Student: Which surface does this antibody Fv cover on the Toprim domain of Caldivirga maquilingensis DNA primase DnaG?

Target: DTVIIVEGRADVVNLIKHGYRNVIAIEGASGGIPKTVIELSRRKTTIAFTDGDRGGEMILRELLKVADIDYIARAPP

Starting design: VH: QVQLQESGPGLVKPSQTLSLTCSFSGFFLGMEVIRLGWIRQPSGKGLEWLAHIDREDDKYYNPSLKSRLTISKDTSKNQVSLKITSVTAADTAVYFCARIGINRPVVKSWGQGTLVTVSS VL: DIQMTQSTSSLSASVGDRVTITCRASQSIGNYVNWYQQKPGKAVKLLIYWANNLQSGVPSRFSGSGSGTDYTLTISSLQQEDFATYFCQQDYSDSVTFGQGTKLEIK

The predicted pose of the binder on its target:
Amino acid sequence: DTVIIVEGRADVVNLIKHGYRNVIAIEGASGGIPKTVIELSRRKTTIAFTDGDRGGEMILRELLKVADIDYIARAPP
Amino acid sequence: QVQLQESGPGLVKPSQTLSLTCSFSGFFLGMEVIRLGWIRQPSGKGLEWLAHIDREDDKYYNPSLKSRLTISKDTSKNQVSLKITSVTAADTAVYFCARIGINRPVVKSWGQGTLVTVSS
Amino acid sequence: DIQMTQSTSSLSASVGDRVTITCRASQSIGNYVNWYQQKPGKAVKLLIYWANNLQSGVPSRFSGSGSGTDYTLTISSLQQEDFATYFCQQDYSDSVTFGQGTKLEIK
């Protein structure tokens, strides 16, 4: 029912180890936000989980332009 | 699962200010909600949109109630609050916190609601 | 404000019936109609958004249709858990409004 969008595959592995499910990375897909992530964000409750730095903020801004994000969570510095 | 939880006074006397708080909890501490608002339902009656607030702190209010409403957020506490001034019996209702879509104000998720009664 | 009218306040039906609930807008709203289900003691649930899009986790027996000013919610084969009150809502304008609700009762 809820999907967590993260920056990279390491984040996916880390969250799965901590018991989270439905975690999808966007880094590693050339050319921007994957179409499948955009479509999934329209159907499910979506949390964007990004680093608290400038790079994370840029990714978040791109996500907000194309995907139906419901919540934002930032990794601690 | 992210859950919306309303907190309110239960009982408010006429002419006082009604204060409501919506807390959201779930997967992570410190989450920021993109858009969140308030809807109420008087007993046996329909639903009435009150206000919503977005990430950029832009605020929308129901025009018929605008002079009495204040919506605000405290991002550090994962809270959105609503105040209604000068309450009367007509303000007796169940108050719902509502998570709203980023593009149009479709209500994607509702809290359980909290009853507020205005009575002497 | 755009008025949303659900002319039927209450419907009686039996499990297995096909049920249609209607909603009329005071002006054309470009399919920006959402449908919600309300049960006592439960959180209100989004069923259909923008006239005919099924929300995730909602059974496929629910569907929506309509255009212009006239919109419908259909339950193709009513189940016991579907007895509830149903609301339409327009999000065409920033001044959101809801229909009065239609209570679906067991016959």
């Amino acid at each position: 029912d809820t999907v967590i969008i993260v920056e990279g595959r390491a984040d996916v592995v880390n969250l799965i180890k901590h018991g989270y499910r439905n975690v999808i990375a966007i880094e590693g897909a050339s050319g921007g936000i994957p179409k499948t992530v955009i479509e999934l964000s329209r159907r499910k409750t979506t949390i964007a989980f990004t680093d608290g730095d400038r790079g994370g903020e840029m990714i978040l801004r791109e996500l907000l332009k194309v995907a139906d994000i419901d919540y934002i969570a930032r990794a601690p510095p | 699962q992210v859950q919306l939880q309303e907190s309110g006074p239960g009982l408010v006397k006429p002419s006082q200010t009604l204060s409501l708080t919506c807390s959201f909890s779930g997967f992570f501490l410190g989450m920021e909600v993109i858009r969140l608002g308030w809807i109420r339902q008087p007993s046996g009656k329909g639903l009435e949109w009150l206000a919503h607030i977005d990430r950029e702190d832009d605020k929308y209010y129901n025009p018929s109630l605008k002079s009495r409403l204040t919506i605000s957020k405290d991002t550090s506490k994962n809270q959105v609050s609503l105040k209604i001034t000068s309450v009367t019996a007509a303000d007796t209702a169940v108050y719902f916190c509502a998570r709203i879509g980023i593009n149009r104000p479709v209500v994607k998720s509702w809290g359980q609601g909290t009853l507020v009664t205005v009575s002497s | 404000d755009i008025q949303m009218t659900q002319s039927t306040s209450s419907l009686s039906a039996s499990v297995g019936d096909r049920v249609t609930i209607t909603c009329r807008a005071s002006q054309s709203i470009g399919n920006y109609v959402n449908w919600y289900q309300q049960k006592p003691g439960k959180a209100v649930k989004l069923l259909i958004y923008w006239a005919n899009n099924l929300q995730s986790g909602v059974p496929s027996r629910f569907s929506g249709s309509g255009s212009g000013t006239d919109y419908t919610l259909t339950i193709s084969s009513l189940q016991q858990e579907d007895f509830a009150t149903y609301f339409c809502q327009q999000d065409y304008s920033d001044s959101v409004t809801f229909g009065q609700g239609t209570k679906l009762e067991i016959k």

Tutor: It covers a strand edge at D70 to I72, a hydrophobic patch around I4, Y20 and I47, and charged residues including R43 and D68. Binder residues carry VH or VL, target residues have no prefix, and numbering is sequential along each chain. Every structure and effect on binding here comes from computation rather than experiment.

Student: With the starting design as the parent, what does VH F28S + VL Y49F do in the first round?

Tutor: The predicted effect is negative. VH F28 nestles against I4, Y20, I47, F49 and A73, while VL Y49 has no lasting contact. The variant cannot be placed reliably, but serine probably leaves that patch poorly covered.

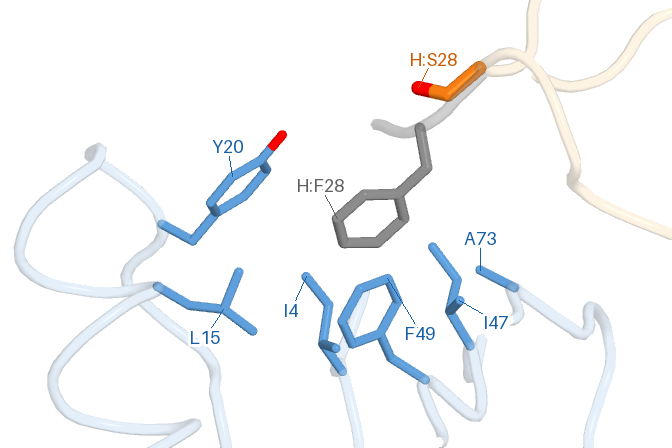
VH F28S beside I4, Y20, I47 and F49, with the old side chain gray, the new one orange and target residues blue. Each close-up shows one of several predicted models, with close polar atoms joined by dashes; the text goes by what most predictions agree on, which may be fewer bonds.

Student: What about VH E32L + VL S56Y?

Tutor: It is predicted to diminish binding. VH E32 pairs its backbone with that of I72, and VL S56 touches R43. Leucine could keep a backbone bond, and with the new pose uncertain, the cause is unclear.

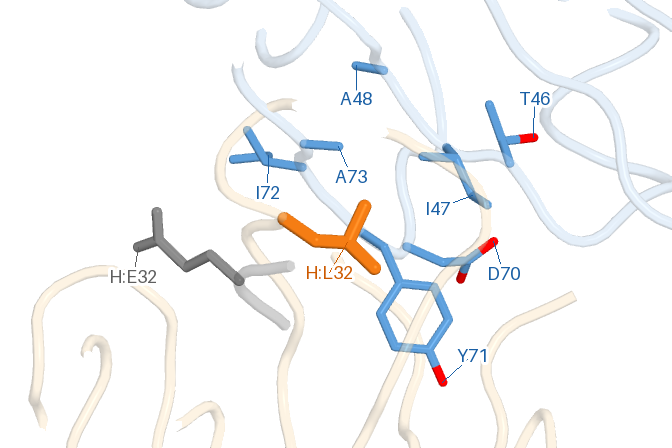
VH E32L near D70, Y71 and I72, with the variant laid onto the parent's pose.

Student: And VH E32S + VH I34T?

Tutor: Predicted binding is about unchanged, so the parent stays. Both positions keep their backbone bonds to the strand. VH T34 still rests against I69, D70 and I72 and adds hydrogen bonds to the target's backbone, without evident benefit.

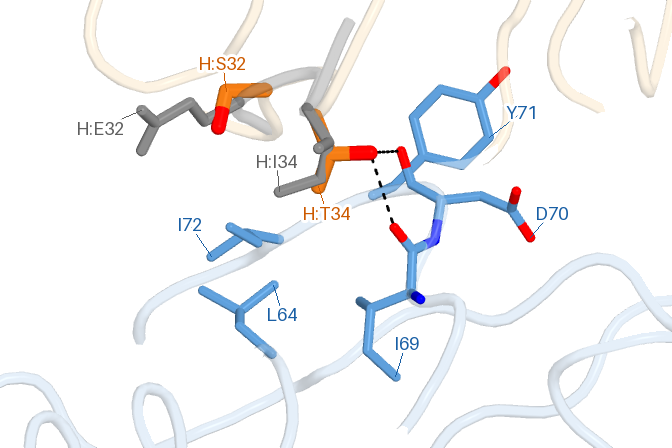
VH E32S + VH I34T along I69 to I72.

Student: How does VH F27N + VL S56R fare?

Tutor: Its predicted effect is negative. VH F27 covers T2, I4, Y20 and I47, and VL S56 sits by R43. No dependable pose emerges, so lost packing and charge repulsion are only possibilities.

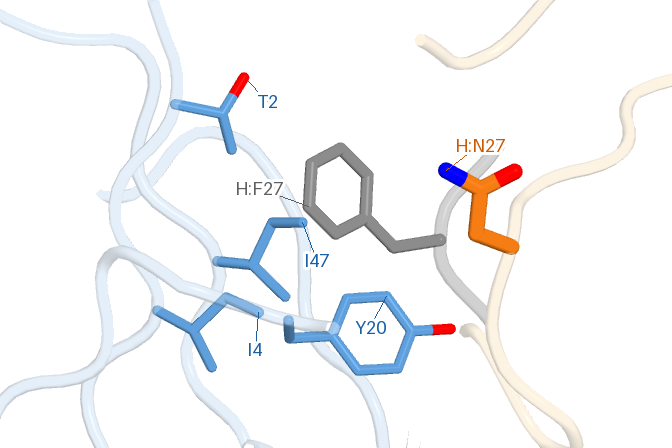
VH F27N beside T2, I4, Y20 and I47.

Student: What happens with VH I34Q + VH R55Y?

Tutor: This pair is predicted to diminish binding. Both original side chains lean on I72. Tyrosine removes a positive charge near R74, which might seem helpful, but the variant's placement is too uncertain to explain the result.

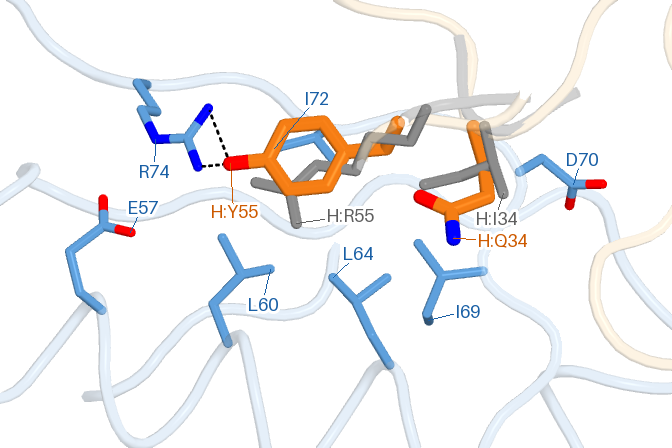
VH I34Q + VH R55Y near I69, D70, I72 and R74.

Student: And VH E32M + VH K108H?

Tutor: The predicted effect is strongly negative. VH K108 forms salt bridges with D68 and D70. There is no trustworthy new pose, but a shorter, mostly neutral histidine would probably serve those acids poorly.

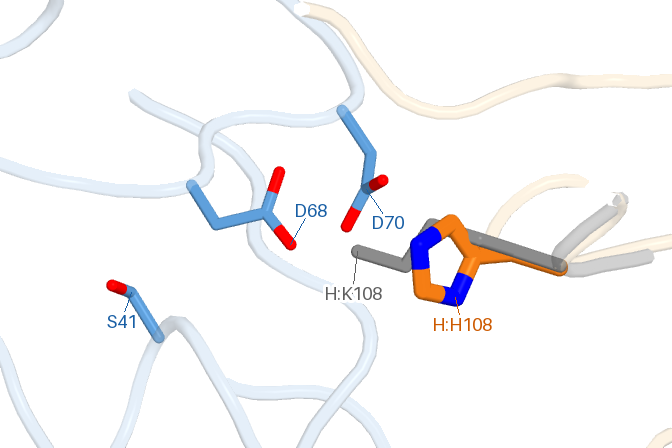
VH K108H near S41, D68 and D70, with the variant laid onto the parent's pose.

Student: What does VH F28Y + VH K108V do?

Tutor: It is predicted to diminish binding sharply, again without a reliable pose. Valine cannot form the lysine's salt bridges, and tyrosine brings a hydroxyl to the hydrophobic patch. Either could contribute.

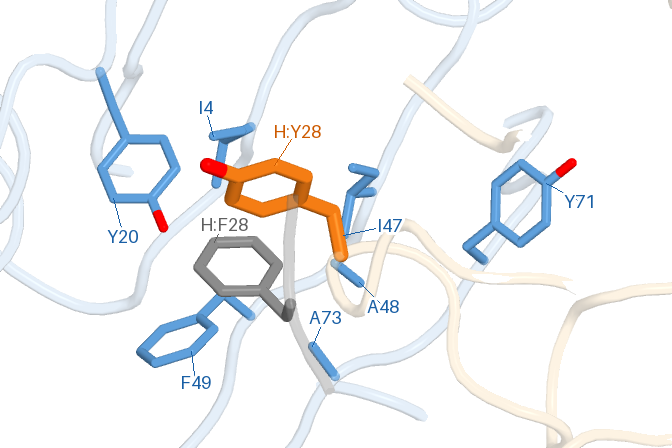
VH F28Y near I4, Y20, I47 and F49, with the variant laid onto the parent's pose.

Student: How about VH P105R + VL Q55R?

Tutor: The predicted effect is positive, and both edits enter the parent. Neither position had a stable contact, and VH R105 still has none. VL R55, however, lies against R43 and K44 and hydrogen-bonds to T45 and the backbone of R42 and R43. Arginine's reach and hydrogen-bond donors suit the carbonyls at a helix end, making it the likelier contributor, though this round does not isolate it.

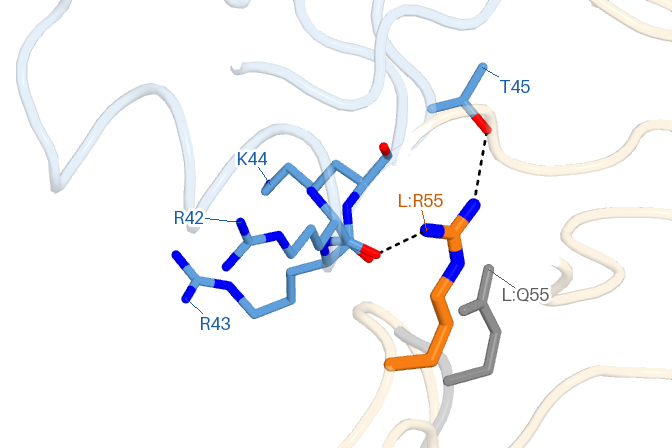
VL Q55R beside R42, R43, K44 and T45.

Student: What does VH I34A + VH R99N do to that parent?

Tutor: It is predicted to boost binding greatly, and both edits carry forward. VH A34 gives up packing against L64, I69 and I72 but keeps its backbone bond to D70. VH N99 loses the D70 salt bridge and T45 hydrogen bond, yet still touches D70 and bonds to Y71. Elsewhere, VH R55 gains a salt bridge with E57, and VH K108 a bond to the K44 backbone. Smaller side chains may let the surrounding loops settle better.

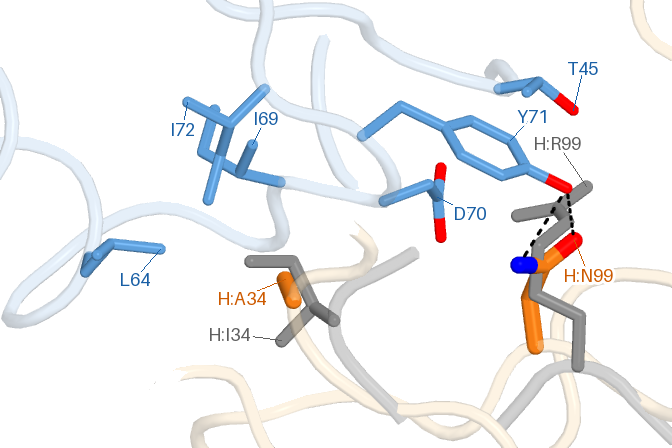
VH I34A + VH R99N near T45, L64 and I69 to I72.

Student: And VH R55Y + VL R55Q?

Tutor: Here the predicted effect is negative. VH Y55 touches L64 and I72 but loses the E57 salt bridge. VL Q55 bonds to the backbone of R43 alone, where arginine also reached R42 and K44. Both losses plausibly matter.

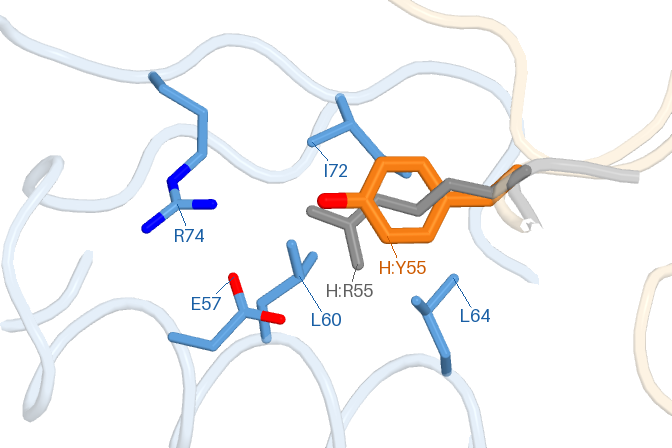
VH R55Y among E57, L64, I72 and R74.

Student: What comes of VH F27R + VH I102P?

Tutor: The edits are predicted to diminish binding. VH R27 stays against Y20 and bonds to the G19 backbone, but leaves T2, I4 and I47. VH P102 still touches L64 but loses the backbone bond to D68, as expected for a residue without an amide hydrogen.

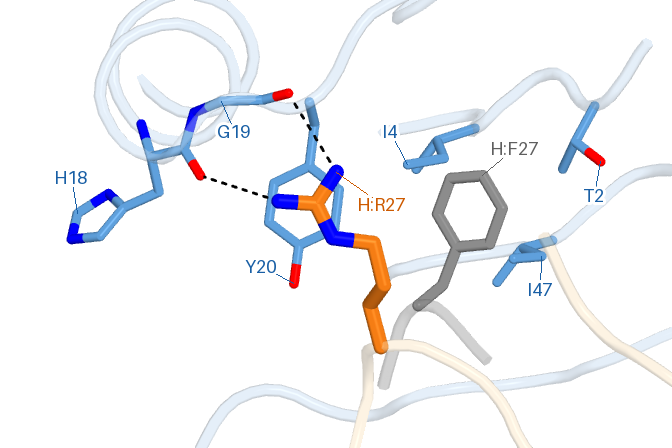
VH F27R near I4, G19, Y20 and I47.

Student: How does VH K108Q + VL R55D turn out?

Tutor: Its predicted effect is strongly negative. VH K108 had a salt bridge with D70 and bonds to the backbone of S41, K44 and D68; glutamine merely rests against K44. VL D55 gains a salt bridge with K44 but cannot donate arginine's bonds to the backbone. This suggests that complementing the target's positive side chains is no substitute for satisfying its carbonyls and acids.

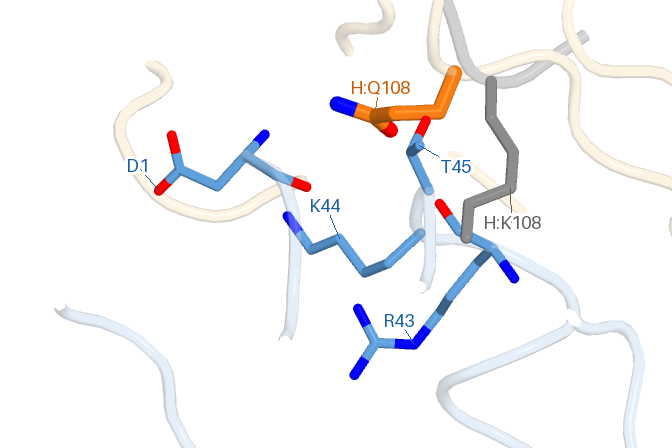
VH K108Q near R43, K44 and T45, with the parent laid onto the new pose.

Student: What about VH E32A + VH R55H?

Tutor: It is predicted to diminish binding. VH A32 retains the backbone bond to I72, whereas VH H55 touches L64 and I72 without bridging to E57. As with tyrosine on this parent, the missing salt bridge is a reasonable suspect.

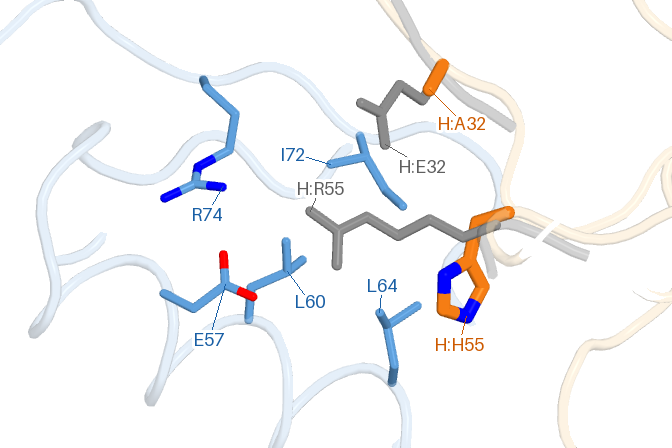
VH E32A + VH R55H near E57, L64, I72 and R74.

Student: And VH N103D + VL S56T?

Tutor: The predicted effect is roughly neutral, so neither is kept. VH D103 exchanges a bond to the A67 backbone for a salt bridge with R42. VL T56 preserves the backbone pairing with R43, while its other hydrogen bond moves from K44 to R43. These look like even trades.

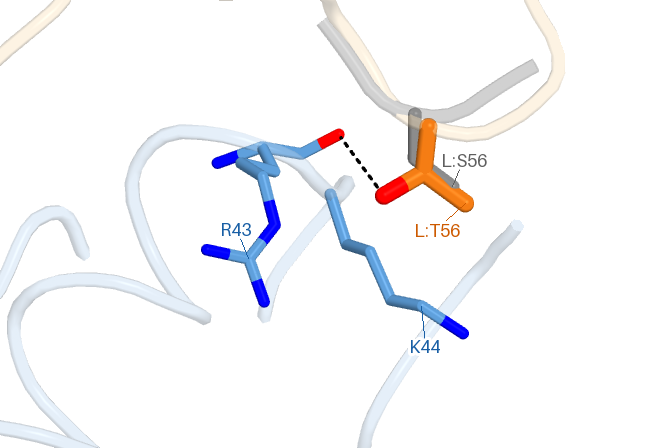
VL S56T beside R43 and K44.

Student: What does VH F27S + VL Y49W do?

Tutor: Predicted binding hardly changes, and the parent stays. VH S27 keeps the backbone bond to Y20 but loses the ring's packing, and VL W49 touches R42 where tyrosine also touched R43. The contacts do not explain this tolerance, but it cautions against blaming earlier declines simply on losing VH F27.

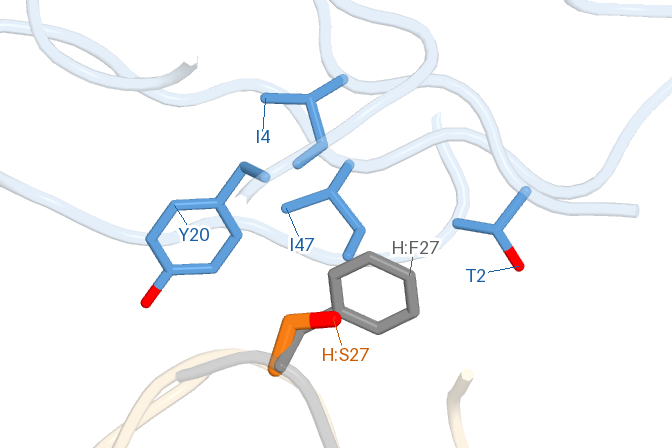
VH F27S beside T2, I4, Y20 and I47.

Student: Which design is best overall?

Tutor: The one carrying VH I34A + VH R99N + VH P105R + VL Q55R, which is predicted to bind far better than the start.

Final design: VH: QVQLQESGPGLVKPSQTLSLTCSFSGFFLGMEVARLGWIRQPSGKGLEWLAHIDREDDKYYNPSLKSRLTISKDTSKNQVSLKITSVTAADTAVYFCANIGINRRVVKSWGQGTLVTVSS VL: DIQMTQSTSSLSASVGDRVTITCRASQSIGNYVNWYQQKPGKAVKLLIYWANNLRSGVPSRFSGSGSGTDYTLTISSLQQEDFATYFCQQDYSDSVTFGQGTKLEIK

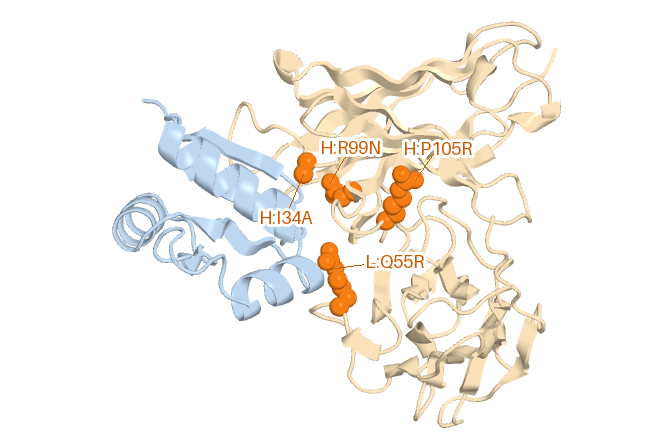
The final complex, with the target pale blue, the binder pale orange and side chains that differ from the start as orange spheres.

Student: What does this target want from a binder?

Tutor: The predictions favor backbone pairing from VH positions 32 and 34 to I72 and D70, with the compact combination of VH A34 and VH N99. They favor phenylalanine at VH 28 on the hydrophobic patch, while the ring at VH 27 can be dispensable. Long, positive hydrogen-bond donors suit three sites: VH K108 at D70 and nearby carbonyls, VH R55 at E57, and VL R55 along the backbone of R42 to K44.

Because edits come in pairs, these individual preferences are inferences. The predictions argue most strongly against replacing VH K108, and also against removing either of those arginines, adding polarity at VH 28, or putting proline at VH 102, where the backbone bonds to the target.